# Design review: a nanobody against a YARHG domain-containing protein

The target is a YARHG domain-containing protein from an unclassified Clostridium.

Target sequence (possibly a single domain): MAENTNTQDDYYIFPDSDSRYYTEDELRMCADEELRLGRNEIYARHGYIFGSADLNSYFQSMNWYHGYLTADQFDDSVLNEYERANLDMIKREEEWRK

Starting nanobody, numbered sequentially: EVQLVESGGGLVQAGDSLRLSCTASGRLSDFKAAAWFRQAPGKEREFVSVILLFFGSTDYADSVRGRFSISADSAKNTVYLQMNSLKPEDTAVYYCAVTRRFHFGLRSGLEKYDHWGQGTQVTVSS

This is the structural model for those sequences.
């Protein structure tokens, strides 16, 4: 049986982070941890392997996650224009809340 | 279906503390997040606090930050809201809510929550 890797939109914090721009108003609706996990989710969807135990544990619990790129191997060029913009917006919101 | 029952509300004086409880009929560990919202007469239901159950990470509305504390006990299937230094403006019906999924906007998206309790009244007199 072929593996059905249909990731459920319900399991992503930011399921369309690769296809639209988020706004400041939308991100203000997020809890602090939604921002942190969702920011890292953008990397996780591209196979990033997390060094921190908590992020590693979280993403390994997700059926869609397959880590294969260490931090040294990861190249930001895999991120598209939406993902790069959304990372910046999420980081700005996180900084604003500090 | 899962049911949520709040308790611990009541009438108190400004400066007092109360602890609200929200007990789920099912397994709390089946959910991604649990939250408290409140609604004062004539106002919209507003966010108070949320706990993301995987890590126990918490977030709070600015109006309660530093005074309220959310926690969860998965063994008892119960979410708590410890409310300290209560003010008359904290007077409201307090509702607990849970969701099985992360959704964009857990602070303000009421539609993001799958199950709601019936509410418990908190009244803070001056």
């Amino acid at each position: 049986m072929a593996e059905n890797t249909n990731t459920q939109d319900d399991y992503y914090i930011f399921p369309d982070s690769d296809s639209r721009y988020y706004t400041e108003d939308e991100l203000r609706m997020c809890a602090d941890e939604e921002l942190r996990l969702g920011r890292n989710e953008i990397y996780a969807r591209h196979g990033y392997i997390f060094g921190s135990a908590d992020l590693n544990s979280y993403f390994q619990s997700m059926n869609w996650y397959h880590g294969y790129l260490t931090a040294d191997q990861f190249d930001d060029s895999v991120l598209n224009e939406y993902e790069r913009a959304n990372l910046d917006m999420i980081k700005r919101e996180e900084e604003w809340r500090k | 279906e899962v049911q949520l029952v709040e308790s611990g509300g009541g009438l108190v004086q400004a400066g007092d503390s109360l602890r609200l409880s929200c007990t789920a009929s099912g397994r709390l560990s089946d959910f991604k997040a649990a939250a408290w919202f409140r609604q004062a007469p004539g106002k919209e239901r507003e966010f108070v606090s949320v706990i993301l159950l995987f890590f126990g990470s918490t977030d709070y509305a600015d109006s309660v930050r530093g005074r309220f504390s959310i926690s969860a006990d998965s063994a008892k299937n119960t979410v708590y809201l410890q409310m300290n230094s209560l003010k008359p403006e904290d007077t409201a019906v307090y509702y607990c809510a849970v969701t099985r999924r992360f959704h964009f906007g857990l602070r303000s998206g009421l539609e993001k929550y799958d199950h709601w309790g019936q509410g418990t009244q908190v009244t803070v007199s001056s």

All structures and binding changes here are computed predictions for each variant, not measurements.

## The CDR3 and CDR2 loops

Step 1 changes the binder's S to G at position 108, in CDR3, and the modelled interface improves. Both residues only graze target M29. Elsewhere, binder F102 trades target Y58 for E34, and binder H103 gains target P15, so glycine may let the loop settle differently. This variant becomes the reference.

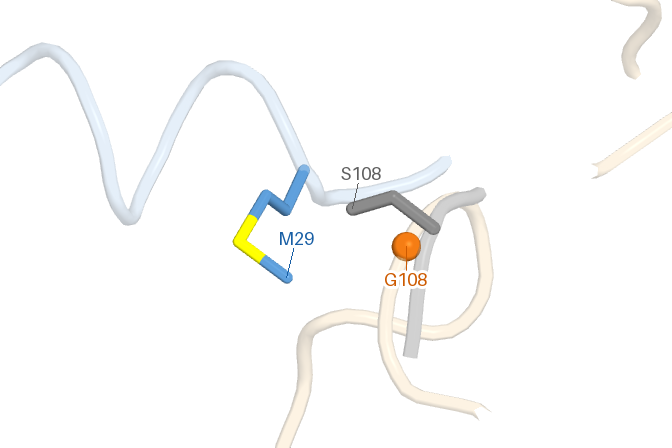
S to G at position 108 near target M29, with the old side chain gray, the new one orange and target residues blue. Only one of the repeated predictions is pictured each time, with dashes for its possible hydrogen bonds; the text counts only contacts that most of the models share.

Step 2, S to Y at position 57 in CDR2, ranks lower than the reference. Tyrosine keeps the contact with target E33, adds L37 and hydrogen-bonds to D54. However, binder F54 loses target S57 and Y58, and binder F55 loses E33. The bulky ring seems to gain its contacts at its neighbours' expense.

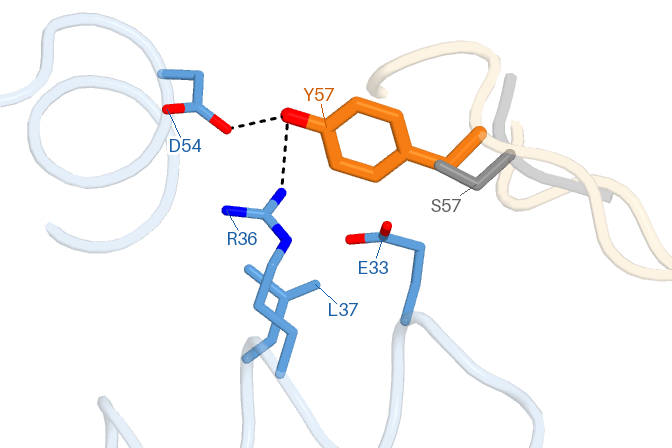
S to Y at position 57, with target E33, R36, L37 and D54.

Step 3 substitutes H to P at position 103 and is predicted to impair binding severely. Histidine lies against target P15, whereas proline only brushes E34. Proline also restricts the backbone, which may strain the loop just before binder F104, a residue that packs among target F14, Y22, E26 and C30.

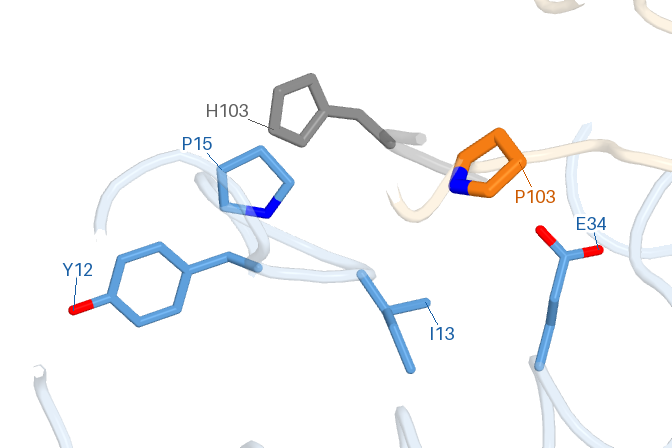
H to P at position 103, with target Y12, I13, P15 and E34.

With R to E at position 101 in step 4, the modelled interface deteriorates. Arginine hydrogen-bonds to the backbone of target D10 and packs against Y11. Glutamate loses that bond and hardly reaches Y11, and its negative charge probably suits this acidic stretch poorly.

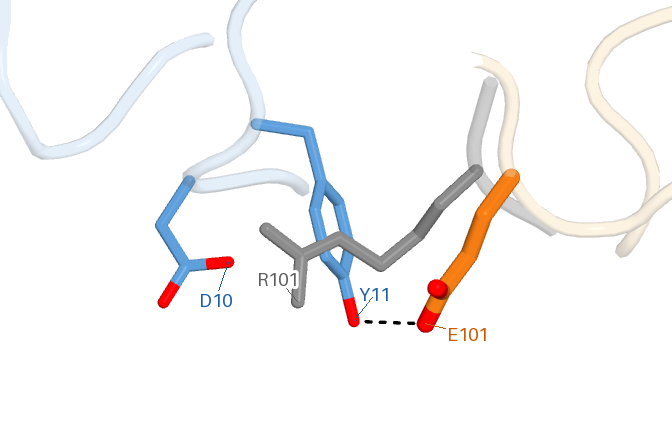
R to E at position 101, with target D10 and Y11.

Step 5 combines H to L at position 103, R to D at 107 and G to F at 109, and ranks far lower. No reliable binding pose emerges. In the reference, binder R107 lies along target M29, C30 and A31, near D32. Aspartate there could be repelled, but the three mutations cannot be judged separately.

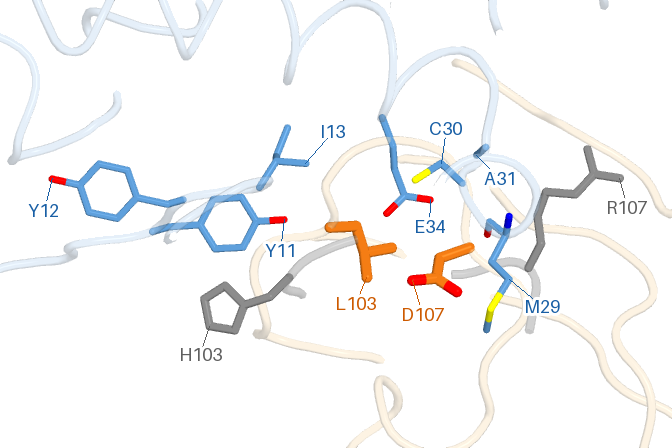
R to D at position 107 and H to L at 103, overlaid on the reference pose, with target I13, M29, C30, A31 and E34.

Step 6, G to L at position 105, is predicted to impair binding. Leucine retains glycine's backbone hydrogen bond to target E34 and adds packing against E26 and M29. Yet binder F54, F55 and H103 lose contacts with target S57, E33 and P15, respectively, suggesting that a side chain here shifts the binder's seating.

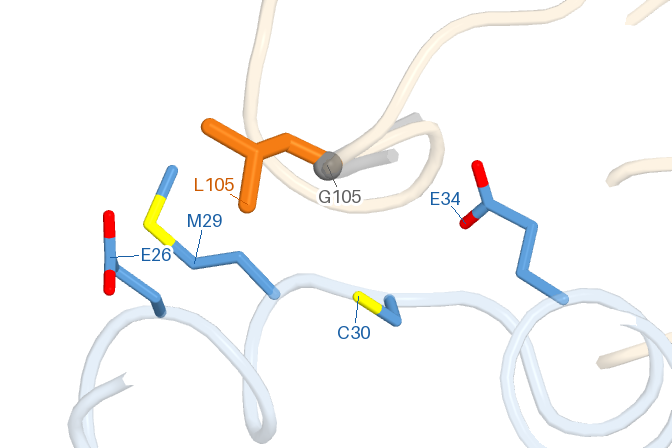
G to L at position 105, with target E26, M29, C30 and E34.

The modelled interface deteriorates sharply in step 7, which brings F to Y at position 55, S to N at 57 and L to N at 106. The binder cannot be placed with confidence. In the reference, F55 packs against target E33, L37, D54 and Y58, and L106 against E34. Making these positions more polar may spoil that packing, though no single cause is isolated.

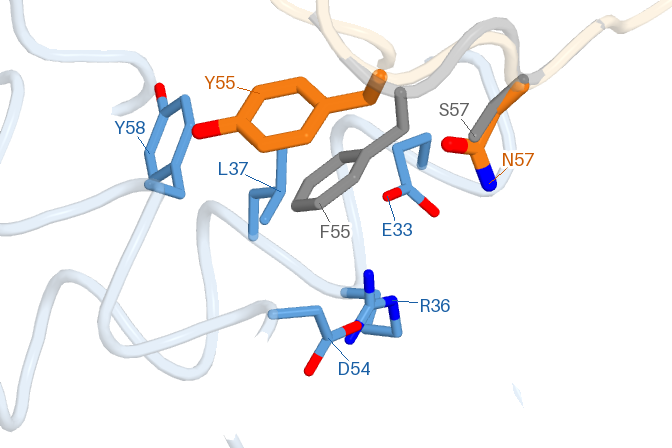
F to Y at position 55 and S to N at 57, overlaid on the reference pose, with target E33, L37, D54 and Y58.

Step 8, G to R at position 108, ranks far lower. Arginine makes fuller contact with target M29 but forms no salt bridge, while binder F102 moves from target E34 back to Y58. These modest changes do not explain so large a drop.

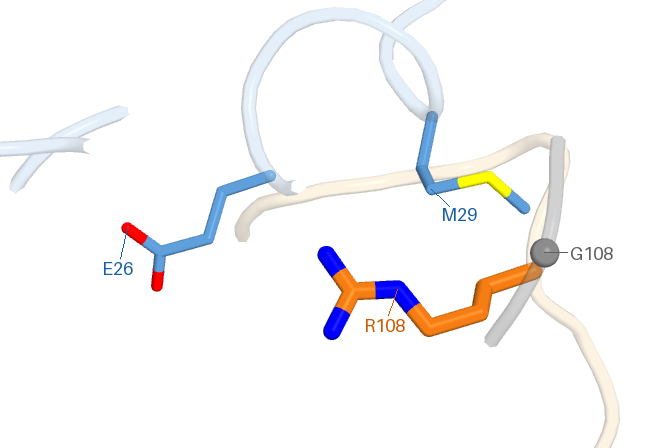
G to R at position 108, with target E26 and M29.

## The aromatic contacts and their neighbours

Step 9 makes three mutations, F to W at position 54, F to W at 104 and G to K at 105, and ranks lower. W54 extends to target S61, and K105 forms a salt bridge with target E26. W104 keeps the surrounding packing, but its backbone now bonds to target E34 instead of I13. The added bulk may displace CDR3, although any of the three could be responsible.

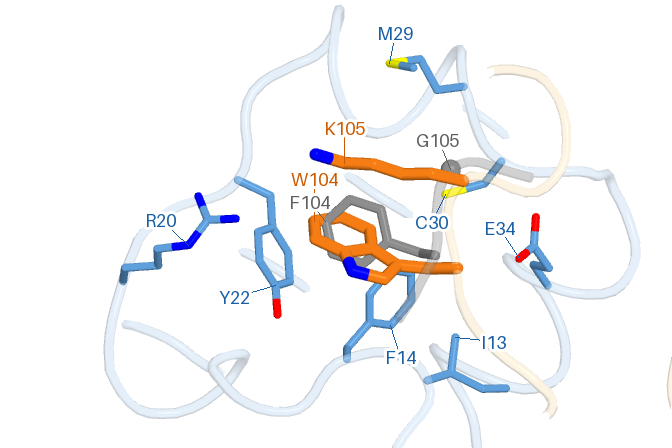
F to W at position 104 and G to K at 105, with target I13, F14, Y22, M29, C30 and E34.

Step 10 pairs F to L at position 55 with F to R at 104 and G to N at 108, and predicted binding is greatly impaired. There is no dependable pose. A charged arginine seems ill suited to the largely nonpolar site around target F14, Y22 and C30, but the binder also gives up its ring at 55.

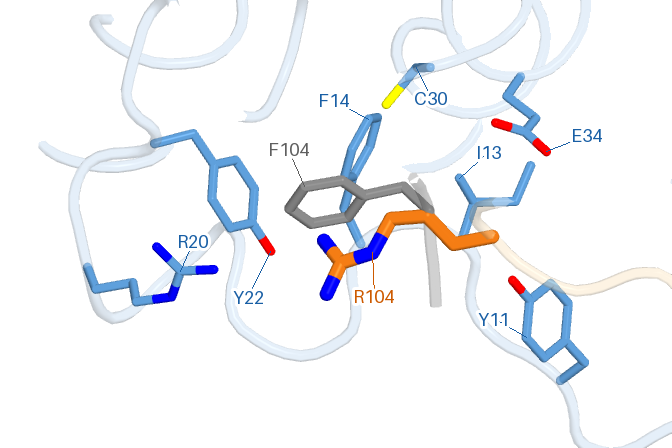
F to R at position 104, with target I13, F14, Y22, C30 and E34.

In step 11, L to S at position 52, R to W at 101 and R to F at 107 together rank far lower. The pose is again uncertain. The mutations remove the leucine resting on target E33 and the arginines beside target D10 and D32. Losing positive charge against this acidic surface is a plausible contributor.

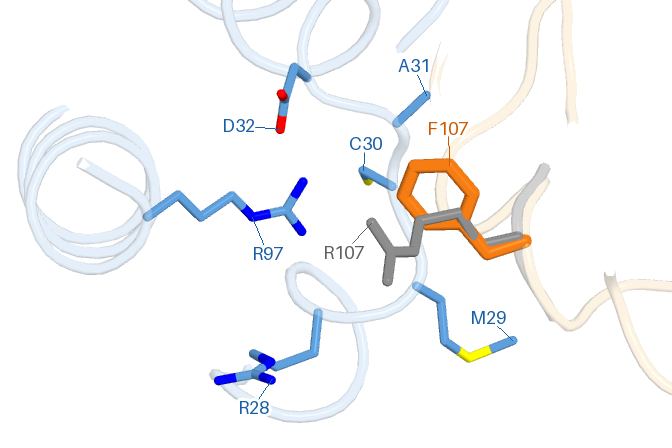
R to F at position 107, overlaid on the reference pose, with target R28, M29, C30, A31, D32 and R97.

Step 12 tries S to I at position 57, and the modelled interface deteriorates. Isoleucine contacts target E33 as serine does, but binder L52 loses E33 and binder F54 loses target S57 and Y58. As with tyrosine, a larger residue appears to disturb the rest of CDR2.

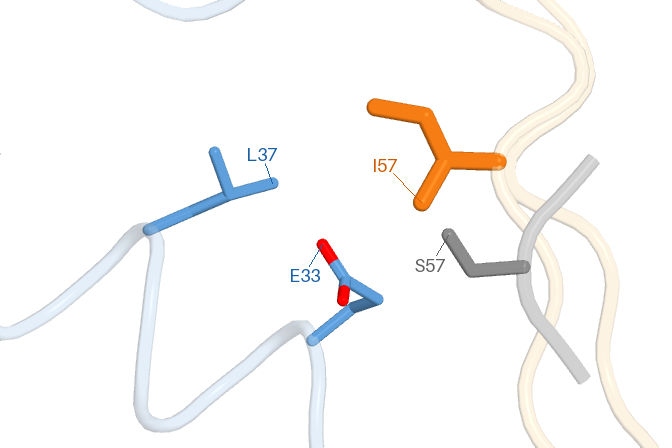
S to I at position 57, with target E33 and L37.

Step 13, G to D at position 105, is predicted to impair binding drastically. No trustworthy pose remains. Aspartate puts a negative charge near target E26 and E34, but since leucine also ranks lower here, the loss of glycine itself probably matters.

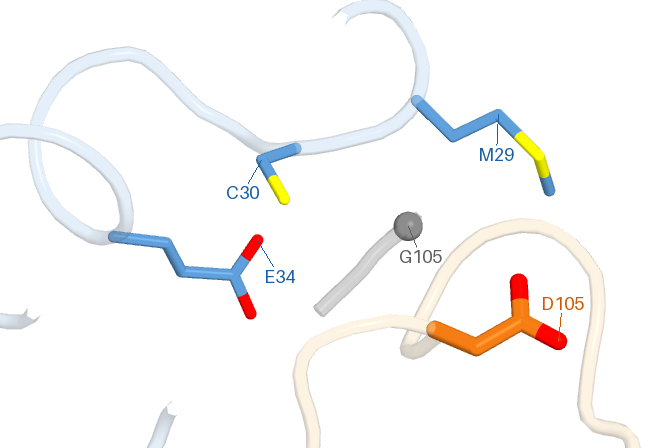
G to D at position 105, with target M29, C30 and E34.

## CDR3 along the target's loops

Step 14 changes F to L at position 102 and ranks higher. Leucine keeps the packing against target Y11 and I13, exchanges E34 for Y58, and gains a backbone hydrogen bond to Y11. The smaller hydrophobic side chain may fit this spot more comfortably. Binder H103 loses target P15, so that contact appears dispensable. The variant becomes the reference.

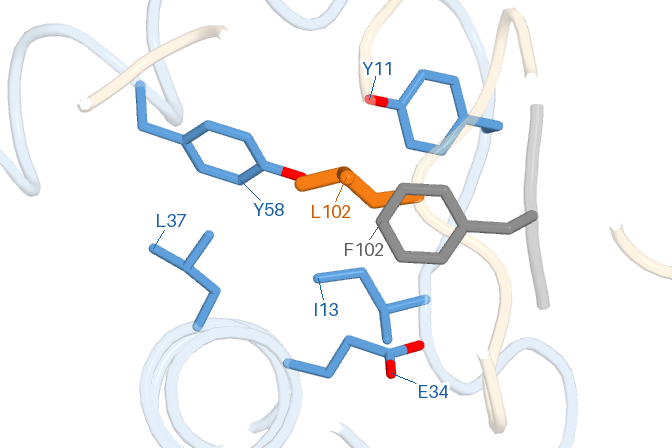
F to L at position 102, with target Y11, I13, E34, L37 and Y58.

The modelled interface improves in step 15, with H to F at position 103, G to S at 108 and E to N at 111. F103, like histidine, only skims target I13 and E34. The restored S108 rests against target M29, and position 111 has no lasting contact before or after. Binder R107 loses target A31 but gains a salt bridge with D32 and a hydrogen bond to the C30 backbone. Removing a negative charge may help against an acidic target, though no mutation can take individual credit. All three carry into the new reference.

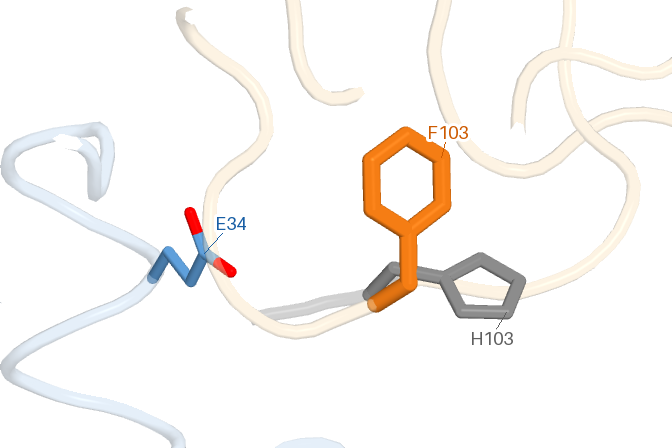
H to F at position 103, with target E34.

Step 16 introduces S to K at position 57, F to V at 104 and L to M at 106, and ranks far lower. The binder has no well-defined placement. Valine probably cannot fill the space F104 occupies among target F14, Y22, E26, L27 and C30. Lysine also enlarges position 57, and methionine alters the side chain lying against target A31 and E34, so the cause remains open.

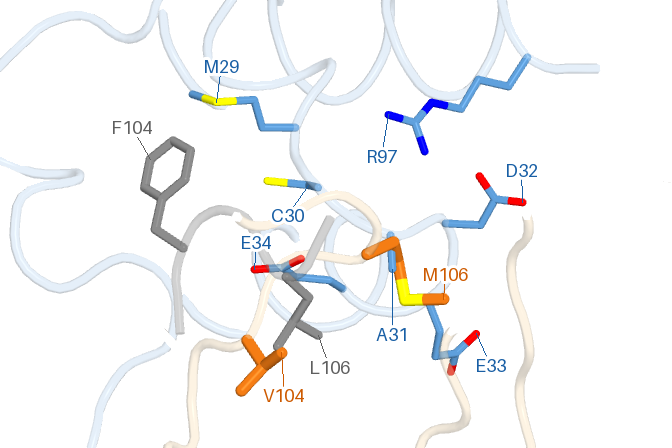
F to V at position 104 and L to M at 106, overlaid on the reference pose, with target M29, C30, A31 and E34.

With R to S at position 100, step 17 sees the modelled interface deteriorate markedly. Either residue makes only marginal contact with target Y11, and binder R107 loses a hydrogen bond to the target R28 backbone. The contacts hardly account for the drop; R100 may support the loop's shape or supply useful charge.

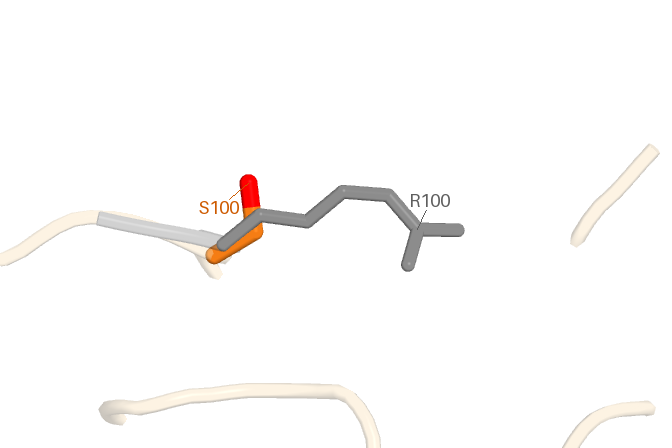
R to S at position 100, with no target residue close enough to be drawn.

Step 18, G to N at position 105, ranks far lower. Asparagine, like aspartate, leaves no credible pose, although it is uncharged. This suggests that the backbone bonded to target E34 needs glycine's flexibility or small size.

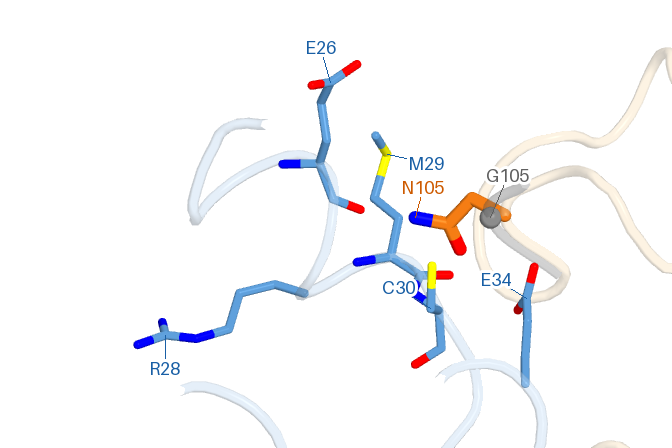
G to N at position 105, overlaid on the reference pose, with target E26, R28, M29, C30 and E34.

## What the target wants from a binder

The best design is the reference from step 15, which ranks far higher than the start and has a confidently predicted interface. It carries F to L at position 102, H to F at 103 and E to N at 111, with position 108 back to serine.

Its sequence: EVQLVESGGGLVQAGDSLRLSCTASGRLSDFKAAAWFRQAPGKEREFVSVILLFFGSTDYADSVRGRFSISADSAKNTVYLQMNSLKPEDTAVYYCAVTRRLFFGLRSGLNKYDHWGQGTQVTVSS

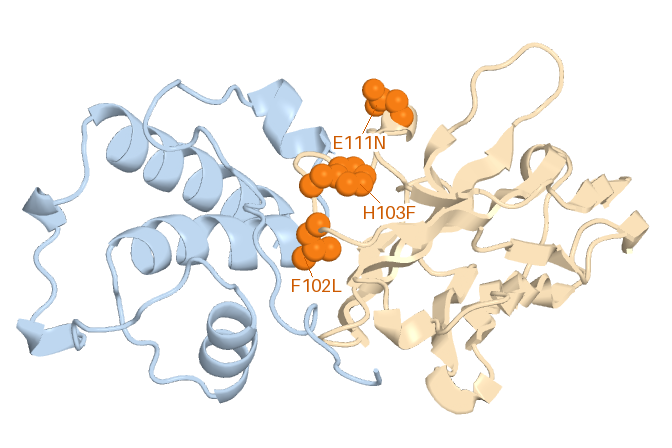
The final complex, with the target pale blue, the binder pale orange and side chains that differ from the start as orange spheres.

The predictions favor a CDR3 that combines hydrophobic packing with backbone hydrogen bonds. Binder L102 fits against target Y11, I13 and Y58, while F104 sits among F14, Y22, E26, L27 and C30 and pairs with the I13 backbone. The backbones of binder G105 and L106 bond to target E34, and those of L106 and R107 to M29. Glycine at 105 outranks every replacement tried. F104 and L106 look worth keeping, though they are only ever changed alongside other residues.

Positive charge appears useful in particular places. Binder K32 and R107 form salt bridges with target D9 and D32, respectively, and arginine outranks serine at 100 and glutamate at 101. In CDR2, binder F54 and F55 together cover target E33, L37, D54, S57 and Y58, and a small serine at binder position 57 seems to leave them room.

The predictions argue against bulk at 57, any of the tested side chains at 105, proline at 103 and arginine at 108. Added contacts at the mutated residue often come with losses nearby, so each mutation is best judged across both loops.